The surface this antibody covers is a patchwork of loops, short helices and a stretch of strand, where acidic side chains sit among prolines and small nonpolar residues. It belongs to a DUF427 domain-containing protein from Polyporales.

Target sequence: MTVGINQHSAPDAVAFFWHNIMVKVSLSGTVLADSDDTITVEGNHYFPPDAVNAAALTPSTTHTTCPYKGVASYYNATLNGKTVVNDVAWYYPEPKEAANAIGGYVAFYKSKVDIDE

Starting antibody Fv: VH: DVQLQESGPSLVKPSQTLSLTCSVTGDSITRGSWSWIRKFPGNRLEYMGFVFSDGTPVYNPSLKSRISITRDTSKNQYYLDLNSVTTEDTATYYCANRRTDYWGQGTLVTVSA VL: DIVLTQSPATLSVTPGNSVSLSCRASQSINIFLHWYQQKSHESPRLLIKYASTLESGIPSRFSGSGSGTDFTLSINSVETEDFGMYFCQQAQEQIRTFGGGTKLEIK

Modelled complex:
Amino acid sequence: MTVGINQHSAPDAVAFFWHNIMVKVSLSGTVLADSDDTITVEGNHYFPPDAVNAAALTPSTTHTTCPYKGVASYYNATLNGKTVVNDVAWYYPEPKEAANAIGGYVAFYKSKVDIDE
Amino acid sequence: DVQLQESGPSLVKPSQTLSLTCSVTGDSITRGSWSWIRKFPGNRLEYMGFVFSDGTPVYNPSLKSRISITRDTSKNQYYLDLNSVTTEDTATYYCANRRTDYWGQGTLVTVSA
Amino acid sequence: DIVLTQSPATLSVTPGNSVSLSCRASQSINIFLHWYQQKSHESPRLLIKYASTLESGIPSRFSGSGSGTDFTLSINSVETEDFGMYFCQQAQEQIRTFGGGTKLEIK
Repeated sequence: MTVGINQHSAPDAVAFFWHNIMVKVSLSGTVLADSDDTITVEGNHYFPPDAVNAAALTPSTTHTTCPYKGVASYYNATLNGKTVVNDVAWYYPEPKEAANAIGGYVAFYKSKVDIDE
Repeated sequence: DVQLQESGPSLVKPSQTLSLTCSVTGDSITRGSWSWIRKFPGNRLEYMGFVFSDGTPVYNPSLKSRISITRDTSKNQYYLDLNSVTTEDTATYYCANRRTDYWGQGTLVTVSA
Repeated sequence: DIVLTQSPATLSVTPGNSVSLSCRASQSINIFLHWYQQKSHESPRLLIKYASTLESGIPSRFSGSGSGTDFTLSINSVETEDFGMYFCQQAQEQIRTFGGGTKLEIK
């Protein structure tokens, strides 16, 4: 595991952990993402965008703002053409400098999905 | 170490189905995601598609009606089927993991009458 | 589709000199750009991942830079073993695409 620390104006450093073990996210037996090239930030696995099952995720209208990472965009989980979980995942398309390393990576709410590692 | 090896015919006639096997050693195919890539004469590379670790396939839209990627976990093998081939499908075919950091040695498939 | 345009198509260099290879994407792909080398009769070999991260076992004379749409692979002090084809690959989307390649050849 490689540790990266990105420190700007915040008193607490945002720690980045590069993970080379396969991490899989699933929902109701459907893979939402799998990769052995994830970054862990604040306990969340961030997946490169090409590792995400685009057929199972649709854009949400939800946006939130993190003062250190920027504006998060969200995905809903869509299985068999139906939305089954709202706001299952998030990503930072235009991160602030502190979060450049995870720009475009996708993370999933642990409470809404099954994560195996 | 993970190793990948392509096998299958080197010559296929137009309109037939091109069928290739990738044999994976050194890890279970259920622990990874696996892809097929081809290289045409003239050095153009095309990522054909892959399967997620549960076998769910994702295909290049340019091939969607013709391509199938499947696997047999008991043999630790995954497969490429490409239907209705033409001479334009002549290429060297590679199996690789999804991230393309491990590649097989490649196998030349010629489509000719 | 994301199109990657590599230039030049062919680059002739005397060993010991340095070179830069260009890859330009038709739309932003952030840092999701990888570089491969392919020598005759060999499979492609990953050199650089995520625009600038050197793959383990790759000589430090290789480096990558860029983000968004413009990317560069640099080889400092080219060695005879470096001649061959170089491809960029985008990984912004599930179905990756490759550039058309740059042939690096001896001058």

All structures and binding outcomes here are computed predictions, not laboratory measurements. Numbering runs sequentially along each chain, and residues without a heavy-chain or light-chain label are the target's. Each variant is built on, and compared with, the best design so far, called the template.

The first variant is heavy-chain S33Q+D54S with light-chain Q92Y. Heavy-chain Ser33 hydrogen-bonds to Asp34, heavy-chain Asp54 rests against Val31, and light-chain Gln92 grazes Pro49 and Asp50. According to the structural model, binding falls sharply. No reliable pose emerges to show which mutation is responsible.

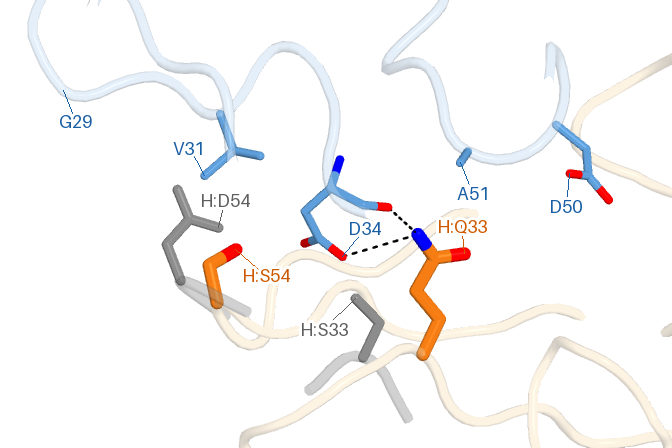
Heavy-chain S33Q+D54S near target Val31 and Asp34, with old side chains in gray, new ones in orange and target residues in blue. The close-ups each come from a single predicted structure, whose polar contacts are dashed; the text goes by what most predictions agree on, which may be fewer bonds.

Heavy-chain R31V with light-chain Y50S replaces an arginine that skims Met22 and a tyrosine that lies against Asp37 and hydrogen-bonds to it. Predicted affinity declines from the template. The valine still skims Met22, but the serine makes no lasting contact. Light-chain Lys49 gains a salt bridge to Asp37, apparently too little to offset losing the tyrosine and contacts at Asp34 and Ala54.

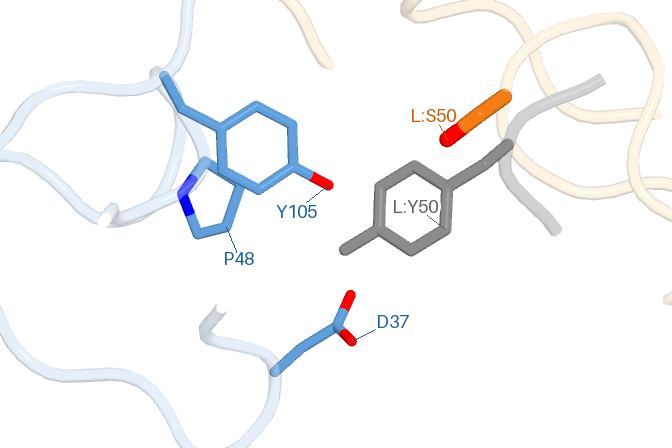
Light-chain Y50S with target Asp37, Pro48 and Tyr105.

Heavy-chain R31D+R99E with light-chain Y50D revisits both positions and also replaces heavy-chain Arg99, which forms salt bridges with Asp36 and Asp37. The prediction is a much worse binder, with no dependable pose. The added carboxylates probably repel this acidic loop.

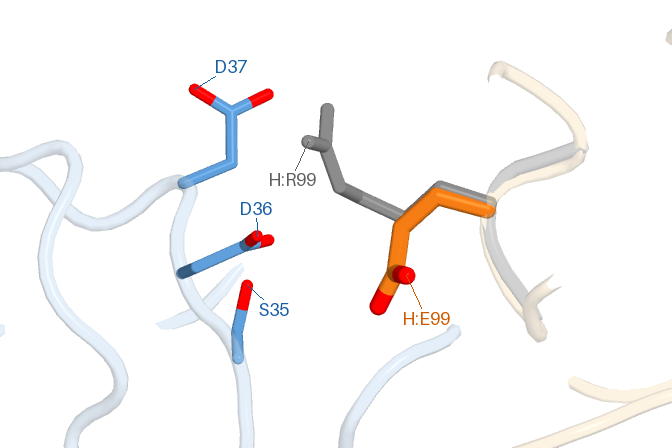
Heavy-chain R99E, overlaid on the template's pose, by target Asp36 and Asp37.

Heavy-chain R98W with light-chain Q94Y changes an arginine that holds Asp50 by both side chain and backbone, and a glutamine bonded to the Val52 backbone. With these mutations, the antibody is expected to bind far less avidly. Its placement is uncertain, but bulky rings may fit these polar sites poorly.

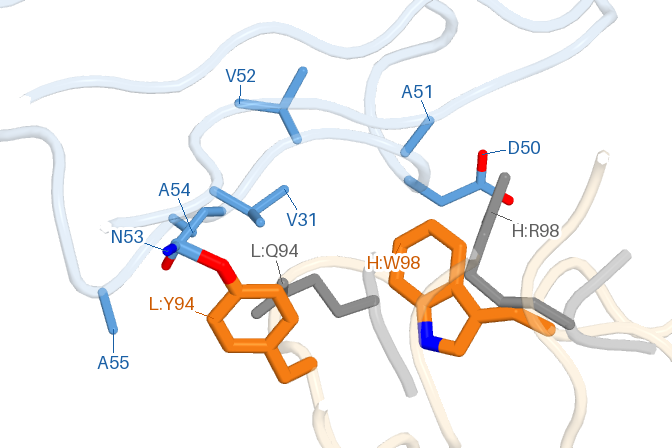
Heavy-chain R98W and light-chain Q94Y near target Asp50 and Val52.

Heavy-chain S33V+R98L puts aliphatic side chains in place of the serine bonded to Asp34 and the arginine paired with Asp50. The model has binding dropping steeply and cannot settle on a pose. Neither new side chain can hydrogen-bond, which likely leaves the aspartates short of partners.

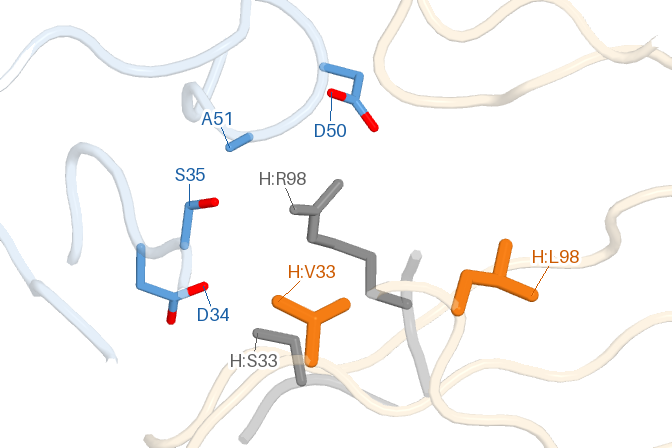
Heavy-chain S33V+R98L, overlaid on the template's pose, by target Asp34 and Asp50.

Light-chain F32M+Y50H alters the phenylalanine nestled against Pro49, Gly104 and Tyr105, along with the tyrosine at Asp37. Computed affinity falls far below the template's, without a trustworthy pose. Flexible methionine may be a poor substitute for a flat ring, and histidine may not reach Asp37.

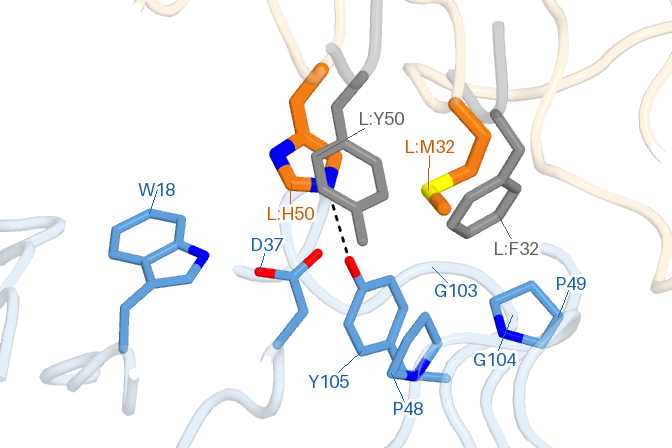
Light-chain F32M+Y50H among target Asp37, Pro49 and Tyr105.

Heavy-chain R31Y+R99Y with light-chain Y50G replaces the arginine near Met22, the arginine bridging Asp36 and Asp37, and the tyrosine bonded to Asp37. This is predicted to be a much poorer binder. The new contacts are unresolved, though removing a positive charge and a hydrogen bond from the acidic loop is a plausible cause.

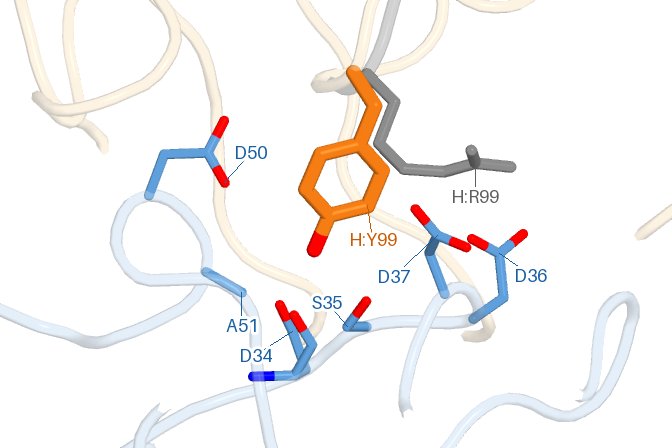
Heavy-chain R99Y beside target Asp36 and Asp37.

Heavy-chain G32S+D54A+R98G changes a glycine just within reach of Met22, the aspartate against Val31 and the arginine holding Asp50. With this trio, the modelled antibody binds far less avidly and has no clear placement. Losing the arginine is a likely cause, although it is not tested alone.

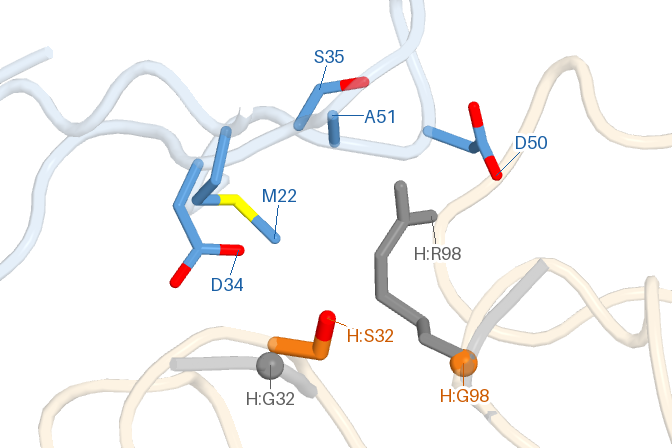
Heavy-chain G32S+R98G, overlaid on the template's pose, near target Met22 and Asp50.

Heavy-chain S33Q with light-chain N30Y replaces the serine bonded to Asp34 and an asparagine that only brushes Pro93, Gly103 and Gly104. According to the model, binding increases, and this variant becomes the template. The glutamine bonds to the Asp34 side chain and to the backbones of Asp34 and Ala51. The tyrosine covers the proline and glycines, whose exposed surfaces suit a flat ring, and bonds to the Pro93 backbone. Together these gains seem to outweigh heavy-chain Arg98 losing its salt bridge to Asp50. The same glutamine was in the first variant, so its companions evidently matter.

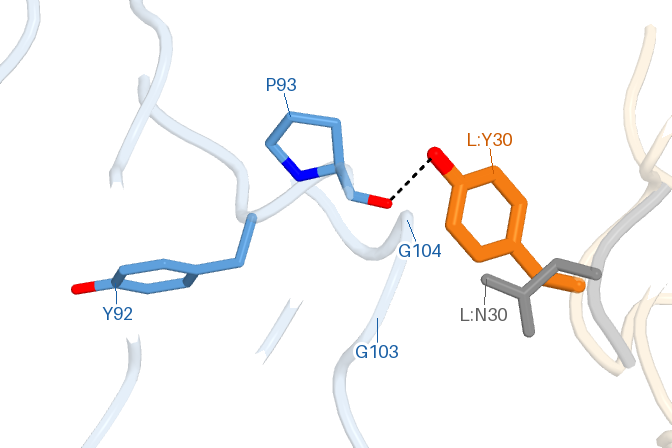
Light-chain N30Y with target Pro93, Gly103 and Gly104.

Heavy-chain Q33F+R98K with light-chain E93D changes that new glutamine, the arginine still bonded to the Asp50 backbone, and a glutamate at the fringe of Asp50. Predicted affinity shows a large decline. The lysine keeps the backbone bond and adds a salt bridge, while the aspartate stays peripheral. The phenylalanine presses on Asp34 without hydrogen bonds, making it the likeliest culprit.

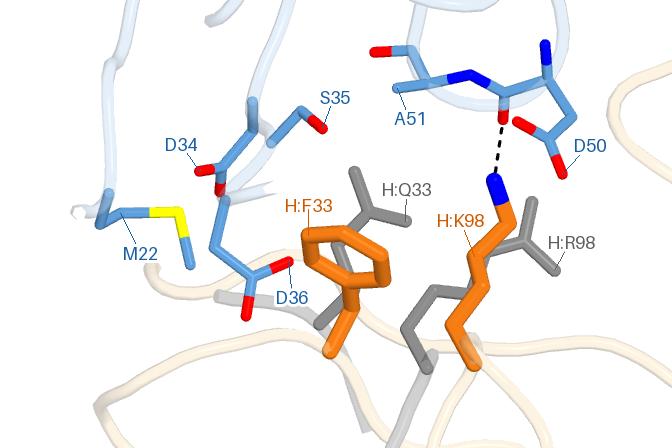
Heavy-chain Q33F+R98K near target Asp34, Asp50 and Ala51.

Heavy-chain S53G with light-chain F32H replaces a serine bonded to Asp34 and the phenylalanine now against Pro48, Pro49, Gly104 and Tyr105. The model points to a far worse binder. The glycine makes no stable contact, and the histidine leaves the prolines and bonds to the Ala101 backbone. The pose shifts, breaking contacts at Asp37, Asp50 and Pro93 and bringing heavy-chain Arg31 near the like-charged Lys24. One or both original residues probably help position the antibody.

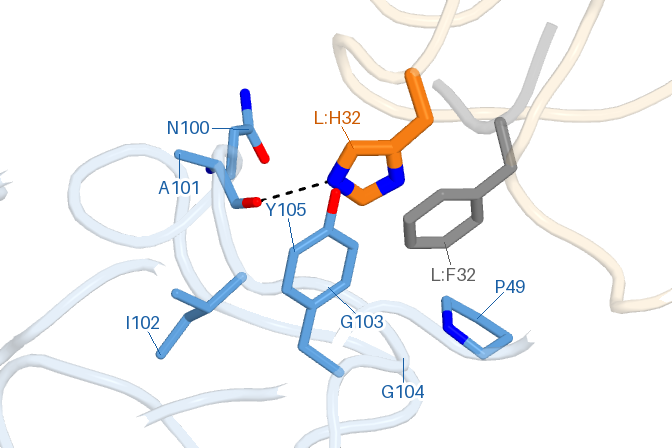
Light-chain F32H with target Ala101, Gly103 and Tyr105.

Heavy-chain Q33Y with light-chain Q94V swaps two glutamines, the first bonded to Asp34 and Ala51, the second to the Val52 backbone. With this pair, the antibody is expected to bind less avidly. The tyrosine keeps the backbone bonds but not the one to the Asp34 side chain, the valine hardly reaches the target, and heavy-chain Ser53 loses its backbone bond to Asp34. The thinner hydrogen bonding may explain the decline.

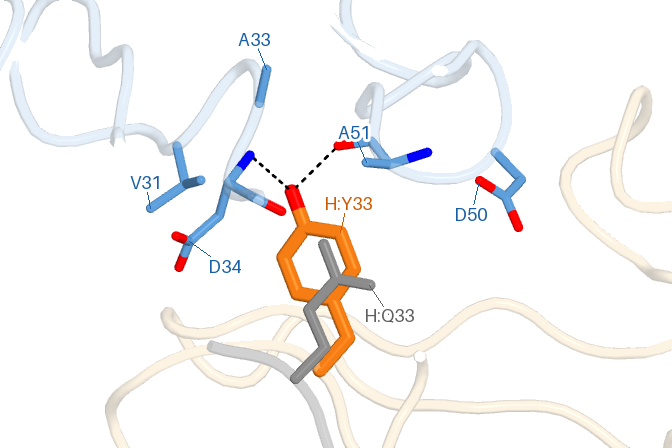
Heavy-chain Q33Y beside target Asp34 and Ala51.

Heavy-chain F52W with light-chain A91G+E93R changes a phenylalanine resting on Val52 and Asn53, plus two residues that graze Asp50. The structural model indicates stronger binding, so all three mutations enter the template. Tryptophan's larger ring also covers Val31, Asp34 and Ala51. The glycine forms a backbone-to-backbone hydrogen bond with Asp50, perhaps because losing a methyl lets the loop approach, and light-chain Gln94 gains contact with Ala54. The arginine remains peripheral, though its charge may suit the acidic surface. Any of these could contribute.

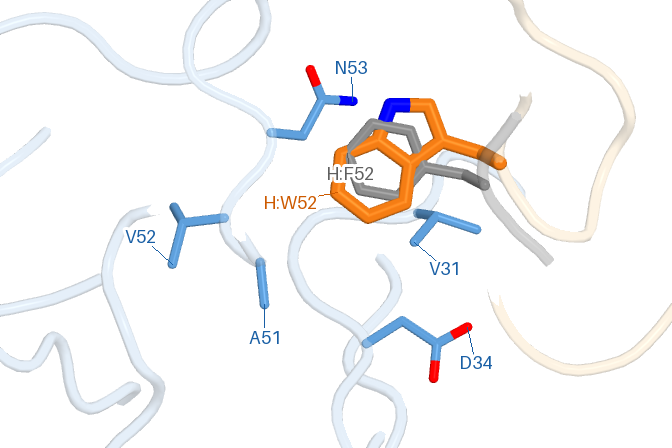
Heavy-chain F52W with target Val31, Asp34, Ala51, Val52 and Asn53.

Heavy-chain G32R with light-chain K49S replaces a glycine in faint contact with Met22 and Asp34, and a framework lysine that now forms a salt bridge with Asp37. Predicted affinity improves on the template, and both mutations are carried forward. The serine has no persistent contact, but the new arginine pairs with Asp36, while heavy-chain Arg99 releases Asp36 and settles against Asp37. Giving each aspartate its own arginine may be the advantage.

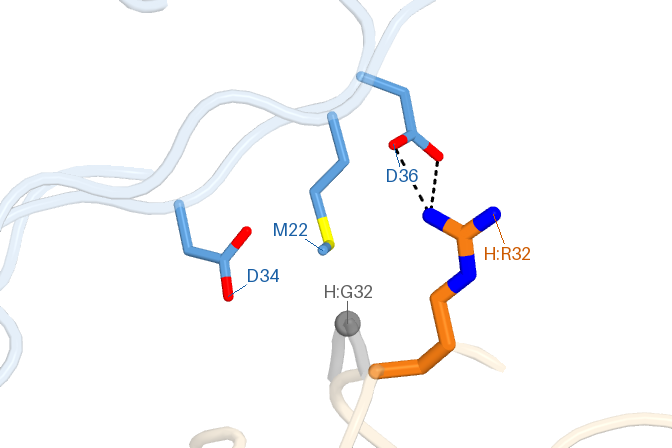
Heavy-chain G32R near target Met22, Asp34 and Asp36.

Light-chain Q92L+R96Y changes the glutamine skimming Pro49 and Asp50, and an arginine salt-bridged to Asp50. The prediction is a roughly neutral change, and the template stays. The leucine meets Pro49, and the tyrosine lies against Asp50 and hydrogen-bonds to it. These gains seem to balance losses that include the salt bridge and the backbone bond from light-chain Gly91.

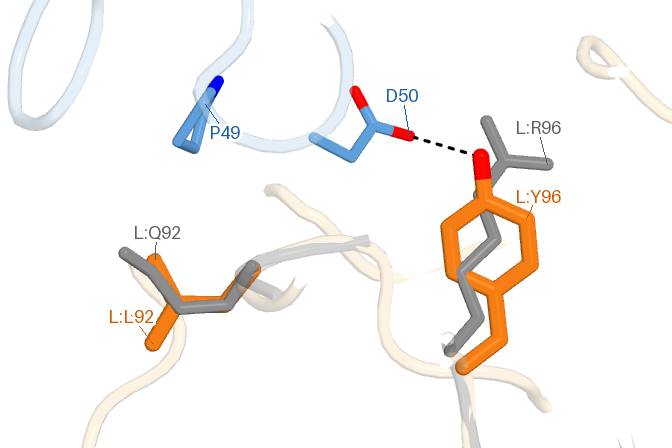
Light-chain Q92L+R96Y beside target Pro49 and Asp50.

Light-chain F32S+Y50I replaces the ring covering Pro48, Pro49, Gly104 and Tyr105, and the ring contacting Asp37 and Pro48. With both gone, the antibody is predicted to bind far less avidly. There is no reliable pose, but serine is probably too small to fill its site, and isoleucine has no hydroxyl for Asp37.

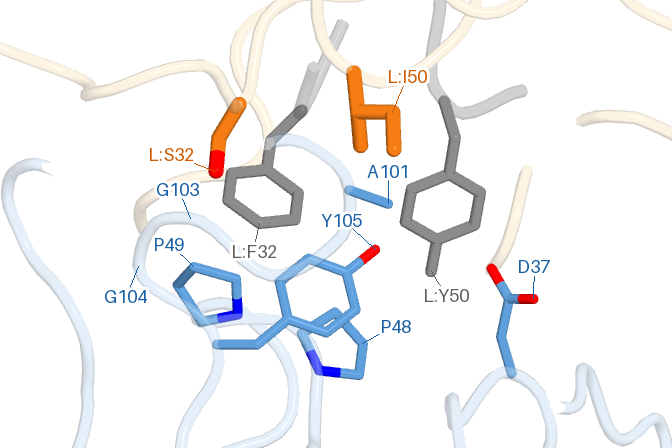
Light-chain F32S+Y50I among target Asp37, Pro48, Pro49 and Tyr105.

Light-chain G91N+Q94F alters the residues bonded to the backbones of Asp50 and Val52. According to the model, binding decreases greatly and the pose becomes uncertain. Asparagine may crowd the close approach that glycine allows, and a phenylalanine side chain cannot replace glutamine's hydrogen bond.

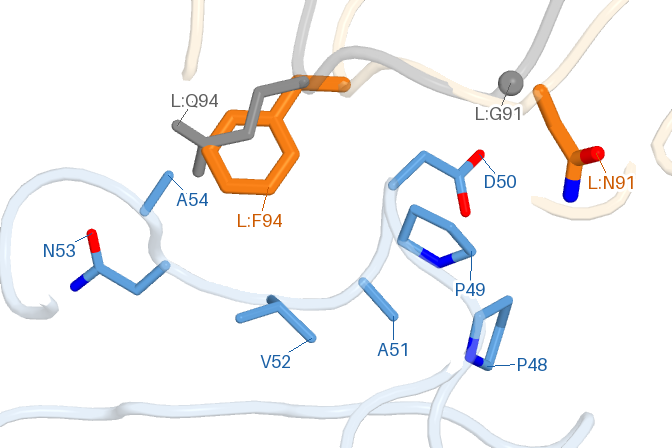
Light-chain G91N+Q94F near target Asp50 and Val52.

Heavy-chain R32S+W52I+R98I replaces the arginine paired with Asp36, the tryptophan spanning Val31 and Asn53, and the arginine bonded to the Asp50 backbone. Computed affinity drops far below the template's, with no convincing pose. Charge pairing, broad packing and a hydrogen bond are probably lost together, so their costs cannot be separated.

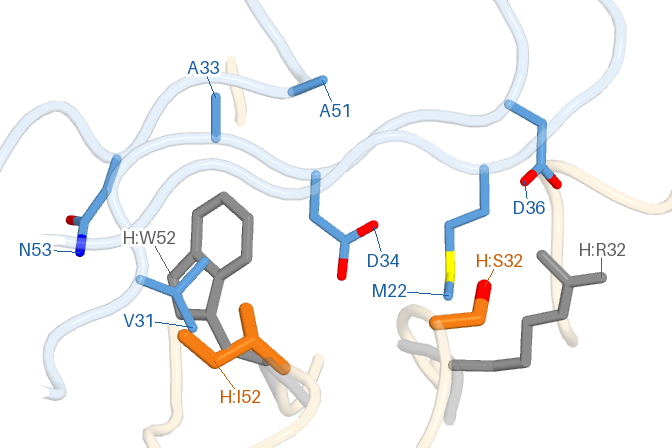
Heavy-chain R32S+W52I, overlaid on the template's pose, near target Val31, Asp36 and Asn53.

The best design overall carries heavy-chain G32R+S33Q+F52W and light-chain N30Y+K49S+A91G+E93R. It is predicted to bind far better than the starting antibody, through a confidently modelled interface.

Final sequence: VH: DVQLQESGPSLVKPSQTLSLTCSVTGDSITRRQWSWIRKFPGNRLEYMGFVWSDGTPVYNPSLKSRISITRDTSKNQYYLDLNSVTTEDTATYYCANRRTDYWGQGTLVTVSA VL: DIVLTQSPATLSVTPGNSVSLSCRASQSIYIFLHWYQQKSHESPRLLISYASTLESGIPSRFSGSGSGTDFTLSINSVETEDFGMYFCQQGQRQIRTFGGGTKLEIK

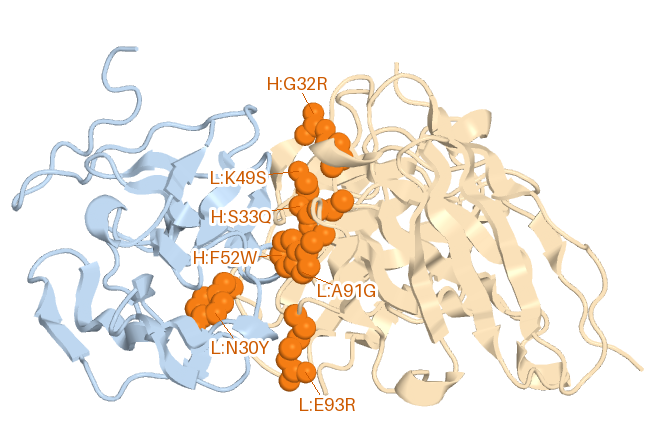
The final complex, with the target in pale blue, the antibody in pale orange and side chains that differ from the start as orange spheres.

For this target, the predictions favor positive charges and hydrogen-bond donors facing the aspartates. Heavy-chain Arg32 serves Asp36, heavy-chain Arg99 and light-chain Tyr50 serve Asp37, and heavy-chain Gln33 meets Asp34. Asp50 is held by heavy-chain Arg98, the compact light-chain Gly91 and light-chain Arg96, where tyrosine is tolerated alongside light-chain Q92L. Light-chain Gln94 supplies a donor for the Val52 backbone.

Around these polar contacts, the predictions favor broad aromatic rings: heavy-chain Trp52 across Val31 and Ala51 to Asn53, light-chain Tyr30 on Pro93 and the nearby glycines, and light-chain Phe32 against Pro48, Pro49 and Tyr105. Because mutations came in groups, each preference is an inference. The pattern argues against placing acids opposite Asp36 and Asp37, trading hydrogen-bonding side chains for nonpolar ones, replacing heavy-chain Arg98 or Arg99, and shrinking the rings at light-chain positions 32 and 50.